Fitting a minibinder to a Nitrospirota protein

An exposed patch of nonpolar side chains, bordered by charges and open backbone, poses a chemical problem: a partner has to cover the greasy surface without leaving polar groups stranded away from water. Here the patch belongs to a gamma-butyrobetaine hydroxylase-like N-terminal domain-containing protein from Nitrospirota, and the partner is a helical minibinder of 75 residues.

Target sequence: MAEIVLEPKDMSWIDKGVLGIEWNDGHRGVYPVRYLRQQCPCAACVDEWTGERRLKADEVPLLIMLQDIESVGRYALQFKWSDGHDTGIYSYQLLRRLCQCDLCQPIKPTQPRSRKLL

Starting binder: SLKMSREEMLEMFLDMLRDAYEENEGKVDIEEVFRNAANAFGFSPEQVEEMRRRQRERGSSYEAVANIIRDVYNQ

Computed backbone of the complex, before any changes:
């Protein structure tokens, strides 16, 4: 598949604690930083044999800060976190899948019946 | 670039703290807040103990806790 290599065109802070990535496919990705930390793909956070997440969501500090972002080759970003964690390498394909914008989440988790929305 | 100054990081931290207070009806784990701040900004154990002392004197409101963190940051 060689039509387009997914890359960020721009990165910015959309809001406090929310990273924005504009992708070269035209999509504007939305990434709450605590969510990104909860989704870290490294071997300390994910069992490499079973694929089960070792890191529980509530074990991520409430006020986690994203302190640094570095490119890894032309395919990924490495994040440095305020809890000292820096082993996560997030491929651009992973980041594109992790987008939390309304378009990427067209049906939000709701009670069994969302009476007020209809 | 997305690089933020240390001062910009402080303001983002305090904004996130404000959101935590609002989302939890004013109930936040102050010890966790101080630990998170110390990790983010490199506060010494002596600075953390000073924040605890000030918090016992000034209360637990967002304004009190945020001002305590800001004061220690500026030392």
């Amino acid at each position: 598949m060689a039509e387009i290599v997914l890359e960020p065109k721009d990165m910015s802070w959309i809001d406090k604690g929310v990273l924005g990535i504009e992708w070269n496919d035209g999509h504007r990705g939305v990434y709450p930083v605590r969510y990104l930390r909860q989704q870290c793909p490294c071997a300390a956070c994910v069992d490499e044999w079973t694929g089960e997440r070792r890191l529980k969501a509530d074990e991520v500090p409430l006020l986690i800060m994203l302190q640094d972002i570095e490119s890894v080759g032309r395919y990924a970003l490495q994040f440095k976190w305020s809890d000292g964690h820096d082993t996560g390498i997030y491929s651009y394909q992973l980041l594109r899948r992790l987008c939390q914008c309304d378009l990427c989440q067209p049906i939000k988790p709701t009670q069994p019946r969302s009476r007020k929305l209809l | 670039s997305l690089k933020m100054s240390r001062e910009e990081m402080l303001e983002m931290f305090l904004d996130m703290l404000r959101d935590a207070y609002e989302e939890n009806e004013g109930k936040v784990d102050i010890e966790e807040v101080f630990r998170n701040a110390a990790n983010a900004f490199g506060f010494s154990p002596e600075q953390v103990e000073e924040m605890r002392r000030r918090q016992r004197e000034r209360g637990s409101s967002y304004e009190a806790v945020a001002n305590i963190i800001r004061d220690v940051y500026n030392q």

All structures and binding effects described here are computed predictions, not measurements. Every change is made in the binder, and each design is compared with the template, the best binder up to that point.

Q: Binder Leu2 rests on target Met11, Ser12, Trp13 and Leu19, binder Phe13 and Leu17 share target Leu63, and binder Ala40 hydrogen-bonds through its backbone to target Gln67. How does binding shift, if at all, with L2F, F13L, L17V and A40Q?

A: Predicted binding shifts sharply downward, and the template stays. No reliable complex emerges, so the damage cannot be traced to one change.

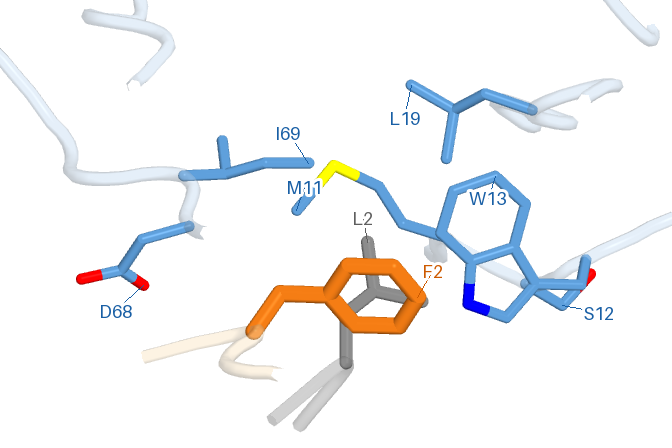
L2F near target Met11, Trp13 and Leu19, with the old side chain gray, the new one orange and target residues blue. Only one of the repeated predictions is pictured each time, with dashes for its possible hydrogen bonds; the text follows the consensus of the predictions, so the two can differ.

Q: In the binder's first helix, Asp15 lies against target Lys16, while Ala20 grazes target Leu62. Gain, loss or no change from D15A and A20V?

A: A predicted gain, and both carry forward. Ala15 keeps its contact and Val20 also brushes target Leu63. Binder Asp19 gains a salt bridge to target Lys16, perhaps outweighing binder Glu32's lost hydrogen bond to the backbone of target Leu62.

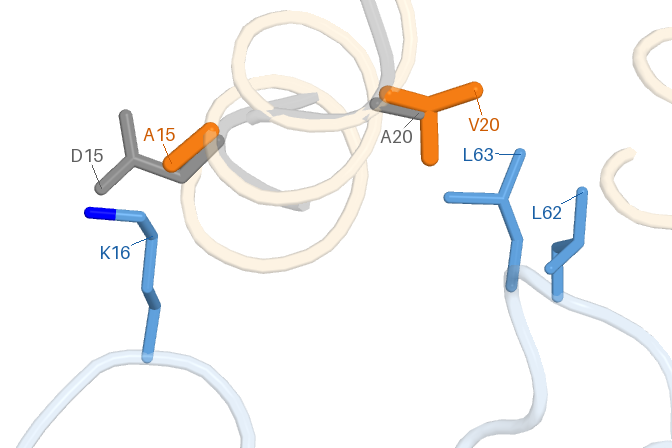
D15A and A20V with target Lys16, Leu62 and Leu63.

Q: Binder Phe13, Val33 and Asn36 surround target Leu63, with binder Val20 at the edge. Would F13I, V20F, V33L and N36D be expected to raise or lower binding?

A: Lower it greatly, so the template stands. Ile13 holds target Met65, but both it and binder Leu17 lose target Leu63. Poorer coverage of that leucine is a plausible cause.

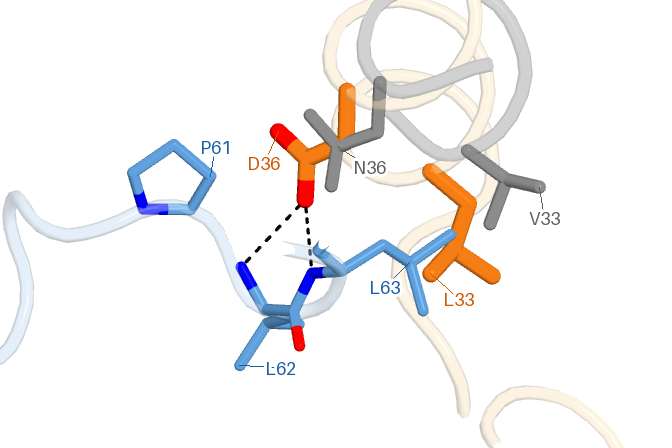
N36D and V33L with target Pro61, Leu62 and Leu63.

Q: Binder Lys3 pairs with target Asp68, and binder Asn36 hydrogen-bonds to target Leu63's backbone. Binder Asn24 is unengaged, while Asn39 skims target Gln67 and Ser82. How does binding shift with K3H, N24Y, N36Q and N39D?

A: Upward in the prediction, and all four join the template. The salt bridge goes, but Tyr24 reaches target Leu62, Arg113 and Leu118, and Gln36 keeps the hydrogen bond while adding target Pro61. Wider coverage may help, though no single change can claim the credit.

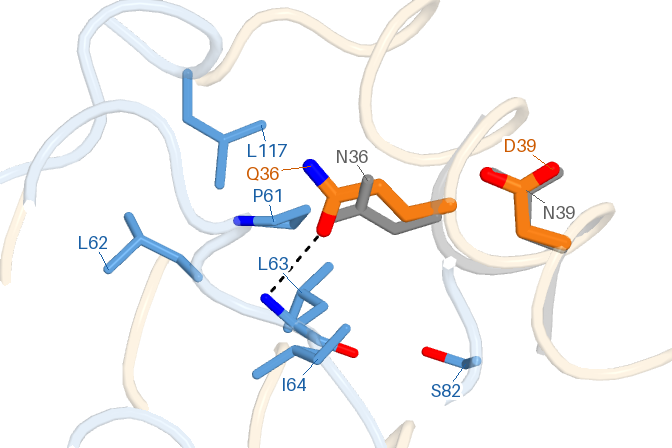
N36Q and N39D with target Pro61, Leu63 and Ser82.

Q: Binder Leu2, in the opening loop, now touches target Met11, Trp13 and Ile69, whereas binder Phe43 and Glu50 lie off the interface. Gain, loss or no change from L2P, F43L and E50L?

A: Essentially no predicted change, and none is kept. Pro2 preserves the packing and adds a backbone hydrogen bond to target Trp13, without evident net benefit.

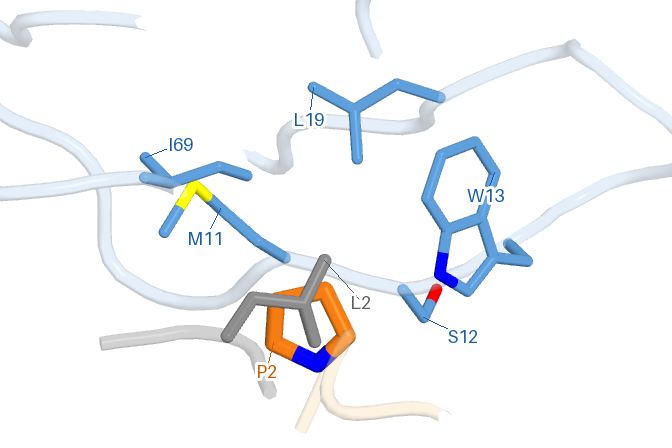
L2P with target Met11, Trp13 and Ile69.

Q: In the binder, Ser1 is free, Ala15 meets target Lys16 and Val20 meets target Leu62. Should S1Y, A15T and V20Y raise or lower binding?

A: They are predicted to lower it greatly and are dropped. Tyr20 still reaches that leucine, but binder Tyr24 and Asp29 lose contacts with the target's tail. The bulky ring may crowd its neighbours.

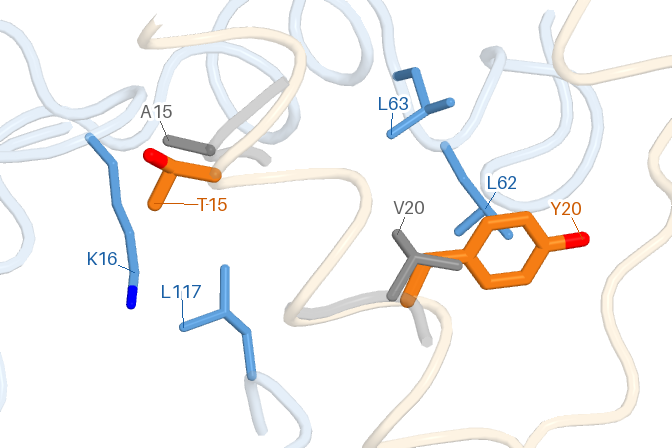
V20Y and A15T with target Lys16, Leu62 and Leu63.

Q: Along the binder's second helix, Glu32 touches target Lys116 and Leu117, Arg35 sits near that like-charged lysine, Gln36 holds target Pro61 and Leu63, and Asp39 is peripheral. How does binding shift with E32Q, R35D, Q36L and D39Q?

A: Modelled binding falls steeply, leaving the template in place. Leu36 still packs, but its side chain cannot hydrogen-bond to target Leu63. That loss and a looser hold on the tail probably outweigh Gln39's new bond to target Asp83's backbone.

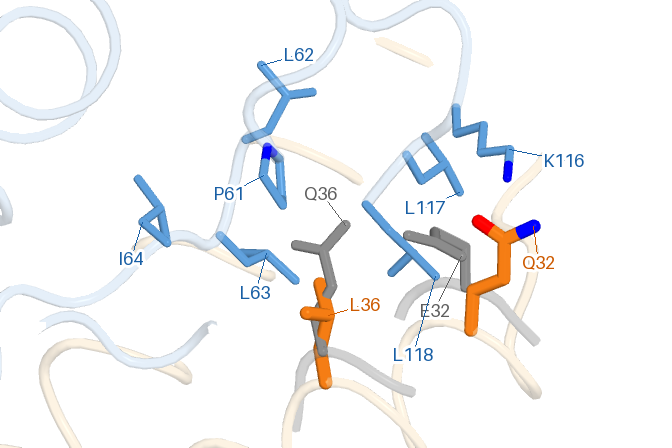
Q36L and E32Q with target Leu63, Lys116 and Leu117.

Q: Binder Tyr24 contacts target Leu62, Arg113 and Leu118, binder Lys27 grazes target Leu117, and binder Gln36 holds target Pro61 and Leu63. Gain, loss or no change from Y24N, K27R and Q36N?

A: Little or no computed change, so the template remains. Contacts with the tail disappear, while Asn36 keeps the backbone bond to target Leu63. This suggests that the tail contacts are dispensable and that either amide can serve.

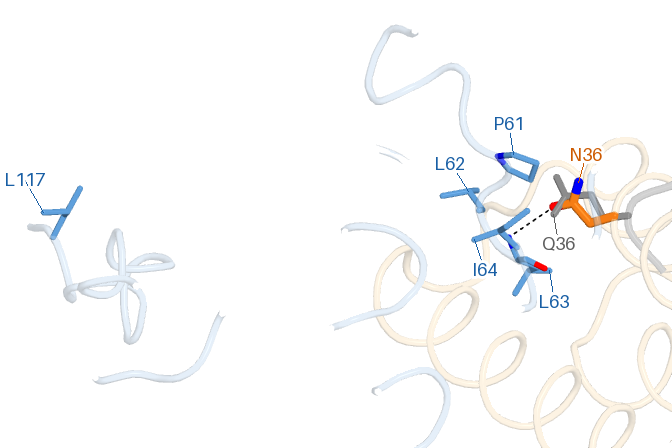
Q36N with target Pro61, Leu62 and Leu63.

Q: Binder Met16 lies across target Leu63 and Met65, while binder Glu23, Glu32 and Arg35 border the target's tail. Would M16Q, E23A, E32Y and R35D be expected to raise or lower binding?

A: Lower it considerably, and they are discarded. Gln16 only skims the patch, and binder Gln36 loses its hydrogen bond, although Tyr32 gains one to target Leu62's backbone. A polar amide probably covers this greasy surface less well than methionine.

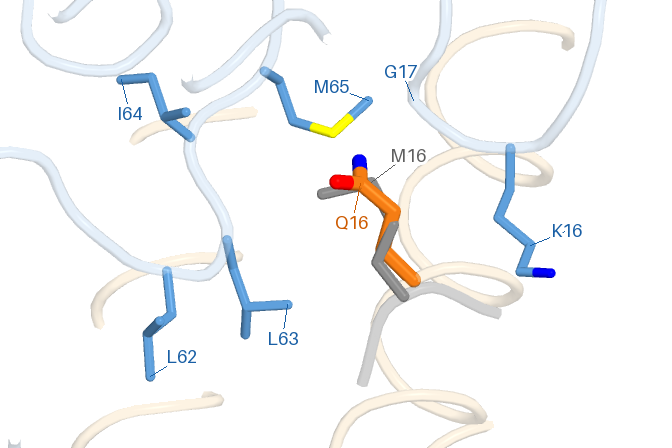
M16Q with target Lys16, Leu63 and Met65.

Q: Binder Leu2 touches target Met11, Trp13 and Ile69, binder Asp19 pairs with target Lys16, and binder Tyr73 has no lasting contact. How does binding shift with L2P, D19G and Y73H?

A: Predicted binding shifts upward, making this the template. Pro2 adds a backbone bond to target Trp13, while Gly19 gives up the salt bridge. Proline may steady the loop, but its earlier appearance brings no gain, so the contacts do not fully explain this one.

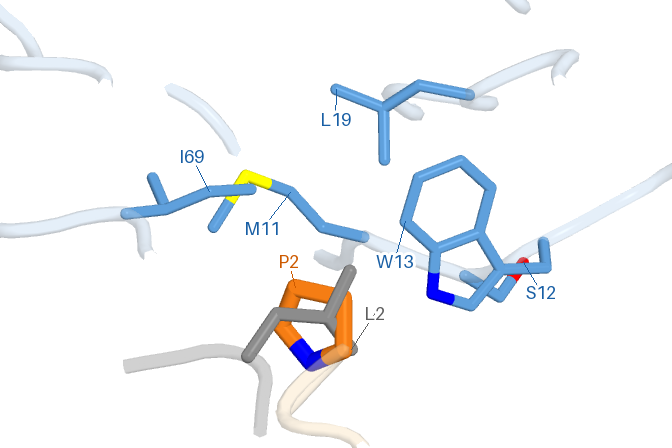
L2P with target Met11, Trp13 and Ile69.

Q: Binder Met9 covers target Met65 and Gln67, and binder Phe13 covers target Leu63 and Met65. Binder His3 and Asp39 make little or no contact. Gain, loss or no change from H3S, M9S, F13Y and D39I?

A: A large predicted loss, and nothing carries forward. Tyr13 keeps both contacts, but little Ser9 hardly reaches target Met65, and binder Gln36 lets go of target Leu63. Either loss could be responsible.

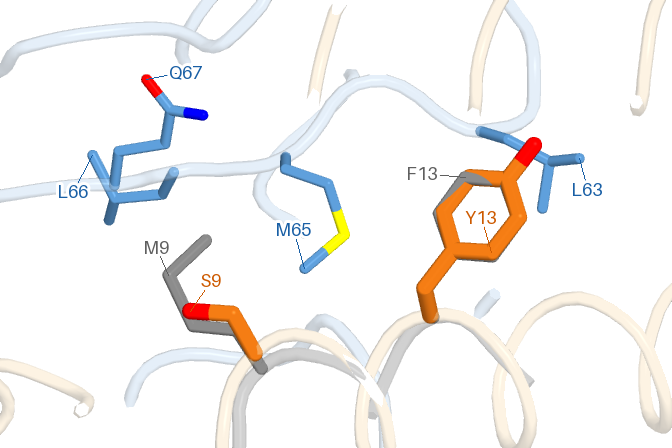
F13Y and M9S with target Leu63, Met65 and Gln67.

Q: Binder Glu7 and Glu31 are off the interface, and binder Lys27 and Arg35 just brush target Leu117 and Pro61, respectively. Should E7D, K27R, E31D and R35Q raise or lower binding?

A: Neither: expected binding stays about level, and the template is retained. None of the new side chains engages the target steadily, which probably explains the indifference.

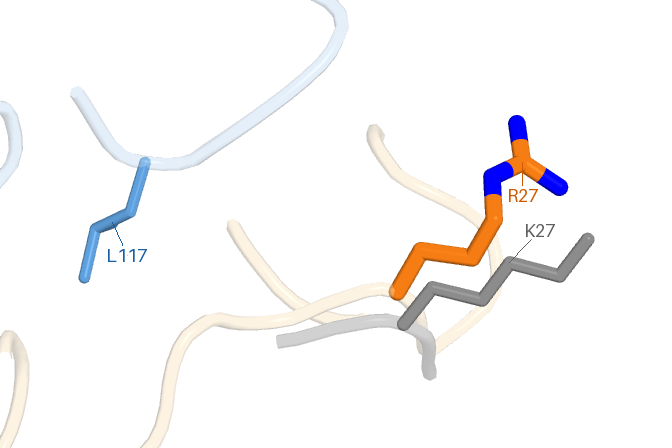
K27R with target Leu117.

Q: Binder Met9 and Phe13 share target Met65, binder Gln36 bonds to target Leu63, and binder Asp39 skims target Gln67 and Ser82. How does binding shift with M9T, F13L, Q36I and D39T?

A: Far downward in the prediction, so the template holds. There is no dependable bound structure to inspect, but shrinking two packing residues while removing a hydrogen-bonding amide is plausibly too much.

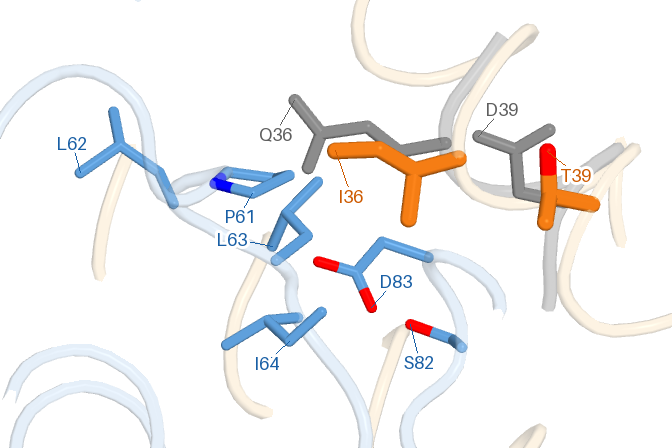
Q36I and D39T, laid onto the earlier design's pose, with target Pro61, Leu63 and Ser82.

Q: Binder Phe13 spans target Leu63 and Met65. In a binder loop, Lys27 grazes target Leu117 and Val28 makes no steady contact. Gain, loss or no change from F13V, K27Y and V28I?

A: A large computed loss, and the design is set aside. Its placement on the target is uncertain. F13V is the likeliest cause, since it alone alters a substantial contact, but it is not tested separately.

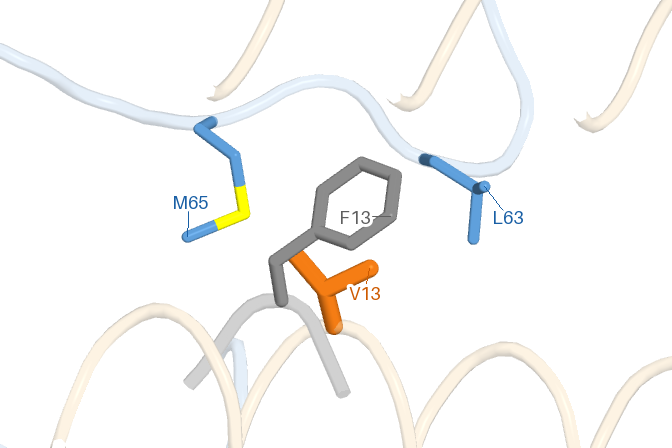
F13V with target Leu63 and Met65.

Q: Binder Met12 nestles among target Trp13, Lys16 and Met65, beside binder Phe13 on target Leu63 and Met65. Would M12N and F13W be expected to raise or lower binding?

A: Lower it sharply, and neither is kept. The binder's new Asn12 and Trp13 hydrogen-bond to the backbone of target Gly17 and Leu63, respectively. However, Asn12 abandons target Trp13 and Met65, and binder Met16 loses target Leu63. The new bonds apparently cannot repay the lost packing.

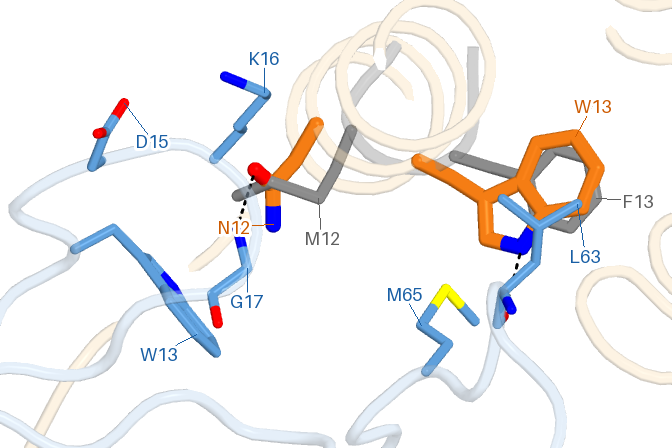
M12N and F13W with target Trp13, Gly17, Leu63 and Met65.

Q: Binder Phe13 sits on target Leu63 and Met65, with binder Lys27 and Arg35 at the interface's rim. How does binding shift with F13Y, K27R and R35Q?

A: Predicted binding hardly shifts, and the template stays. Tyr13 preserves both contacts, suggesting that the hydroxyl is tolerated and that the earlier loss with F13Y involves its companion changes.

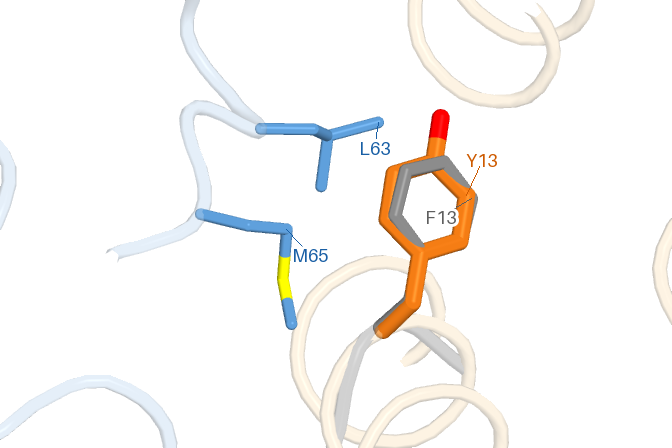
F13Y with target Leu63 and Met65.

Q: In the binder, Phe13 covers target Leu63 and Met65, Glu23 brushes target Arg113 and Arg115, Tyr24 touches target Leu62, and Asp29 is free. Should F13I, E23Q, Y24F and D29Y raise or lower binding?

A: They are predicted to lower it greatly and are not adopted. No trustworthy arrangement emerges, though the result matches the other designs lacking an aromatic ring at binder position 13.

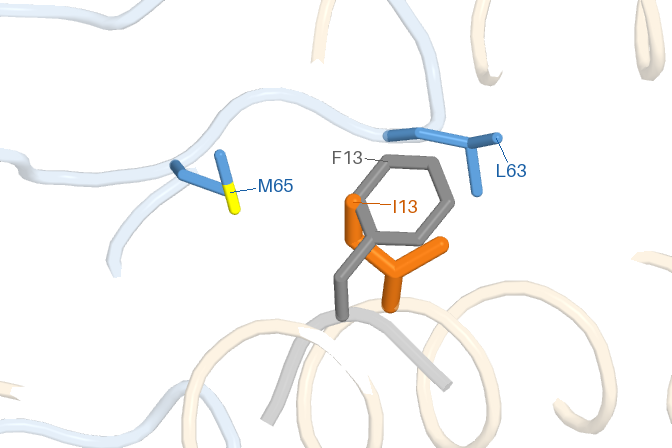
F13I with target Leu63 and Met65.

The best design overall carries L2P, K3H, D15A, D19G, A20V, N24Y, N36Q, N39D and Y73H, and is predicted to bind far better than the starting binder.

Final binder: SPHMSREEMLEMFLAMLRGVYEEYEGKVDIEEVFRQAADAFGFSPEQVEEMRRRQRERGSSYEAVANIIRDVHNQ

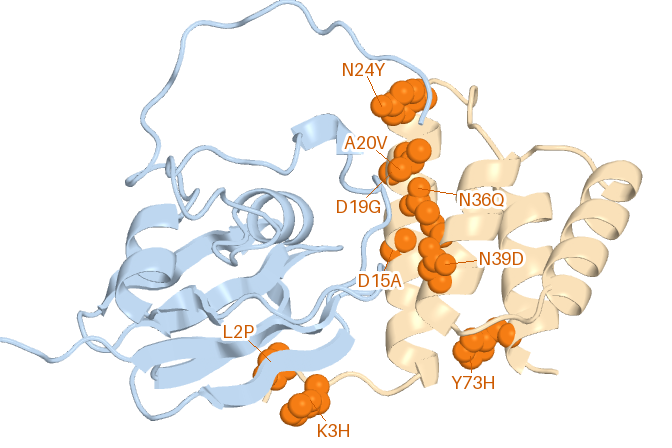
The whole final complex, with the target pale blue, the binder pale orange and side chains that differ from the start as orange spheres.

The predictions favor a nonpolar cover over target Leu63 and Met65, supplied by binder Met9, Met12, Phe13, Met16, Leu17, Val20 and Val33. At binder position 13 they favor phenylalanine or tyrosine, and at position 36 an amide, glutamine or asparagine, that hydrogen-bonds to target Leu63's backbone. Binder Pro2 and Met4 cover target Trp13, with leucine also serviceable at position 2, and binder Ala40 lends its backbone to target Gln67. Salt bridges and contacts with the target's tail appear less important.

The choices to avoid are aliphatic residues or tryptophan at binder position 13, polar replacements for its methionines at 9, 12 and 16, large rings at 20, and loss of the amide at 36. Each accompanies large predicted losses, although always alongside other changes.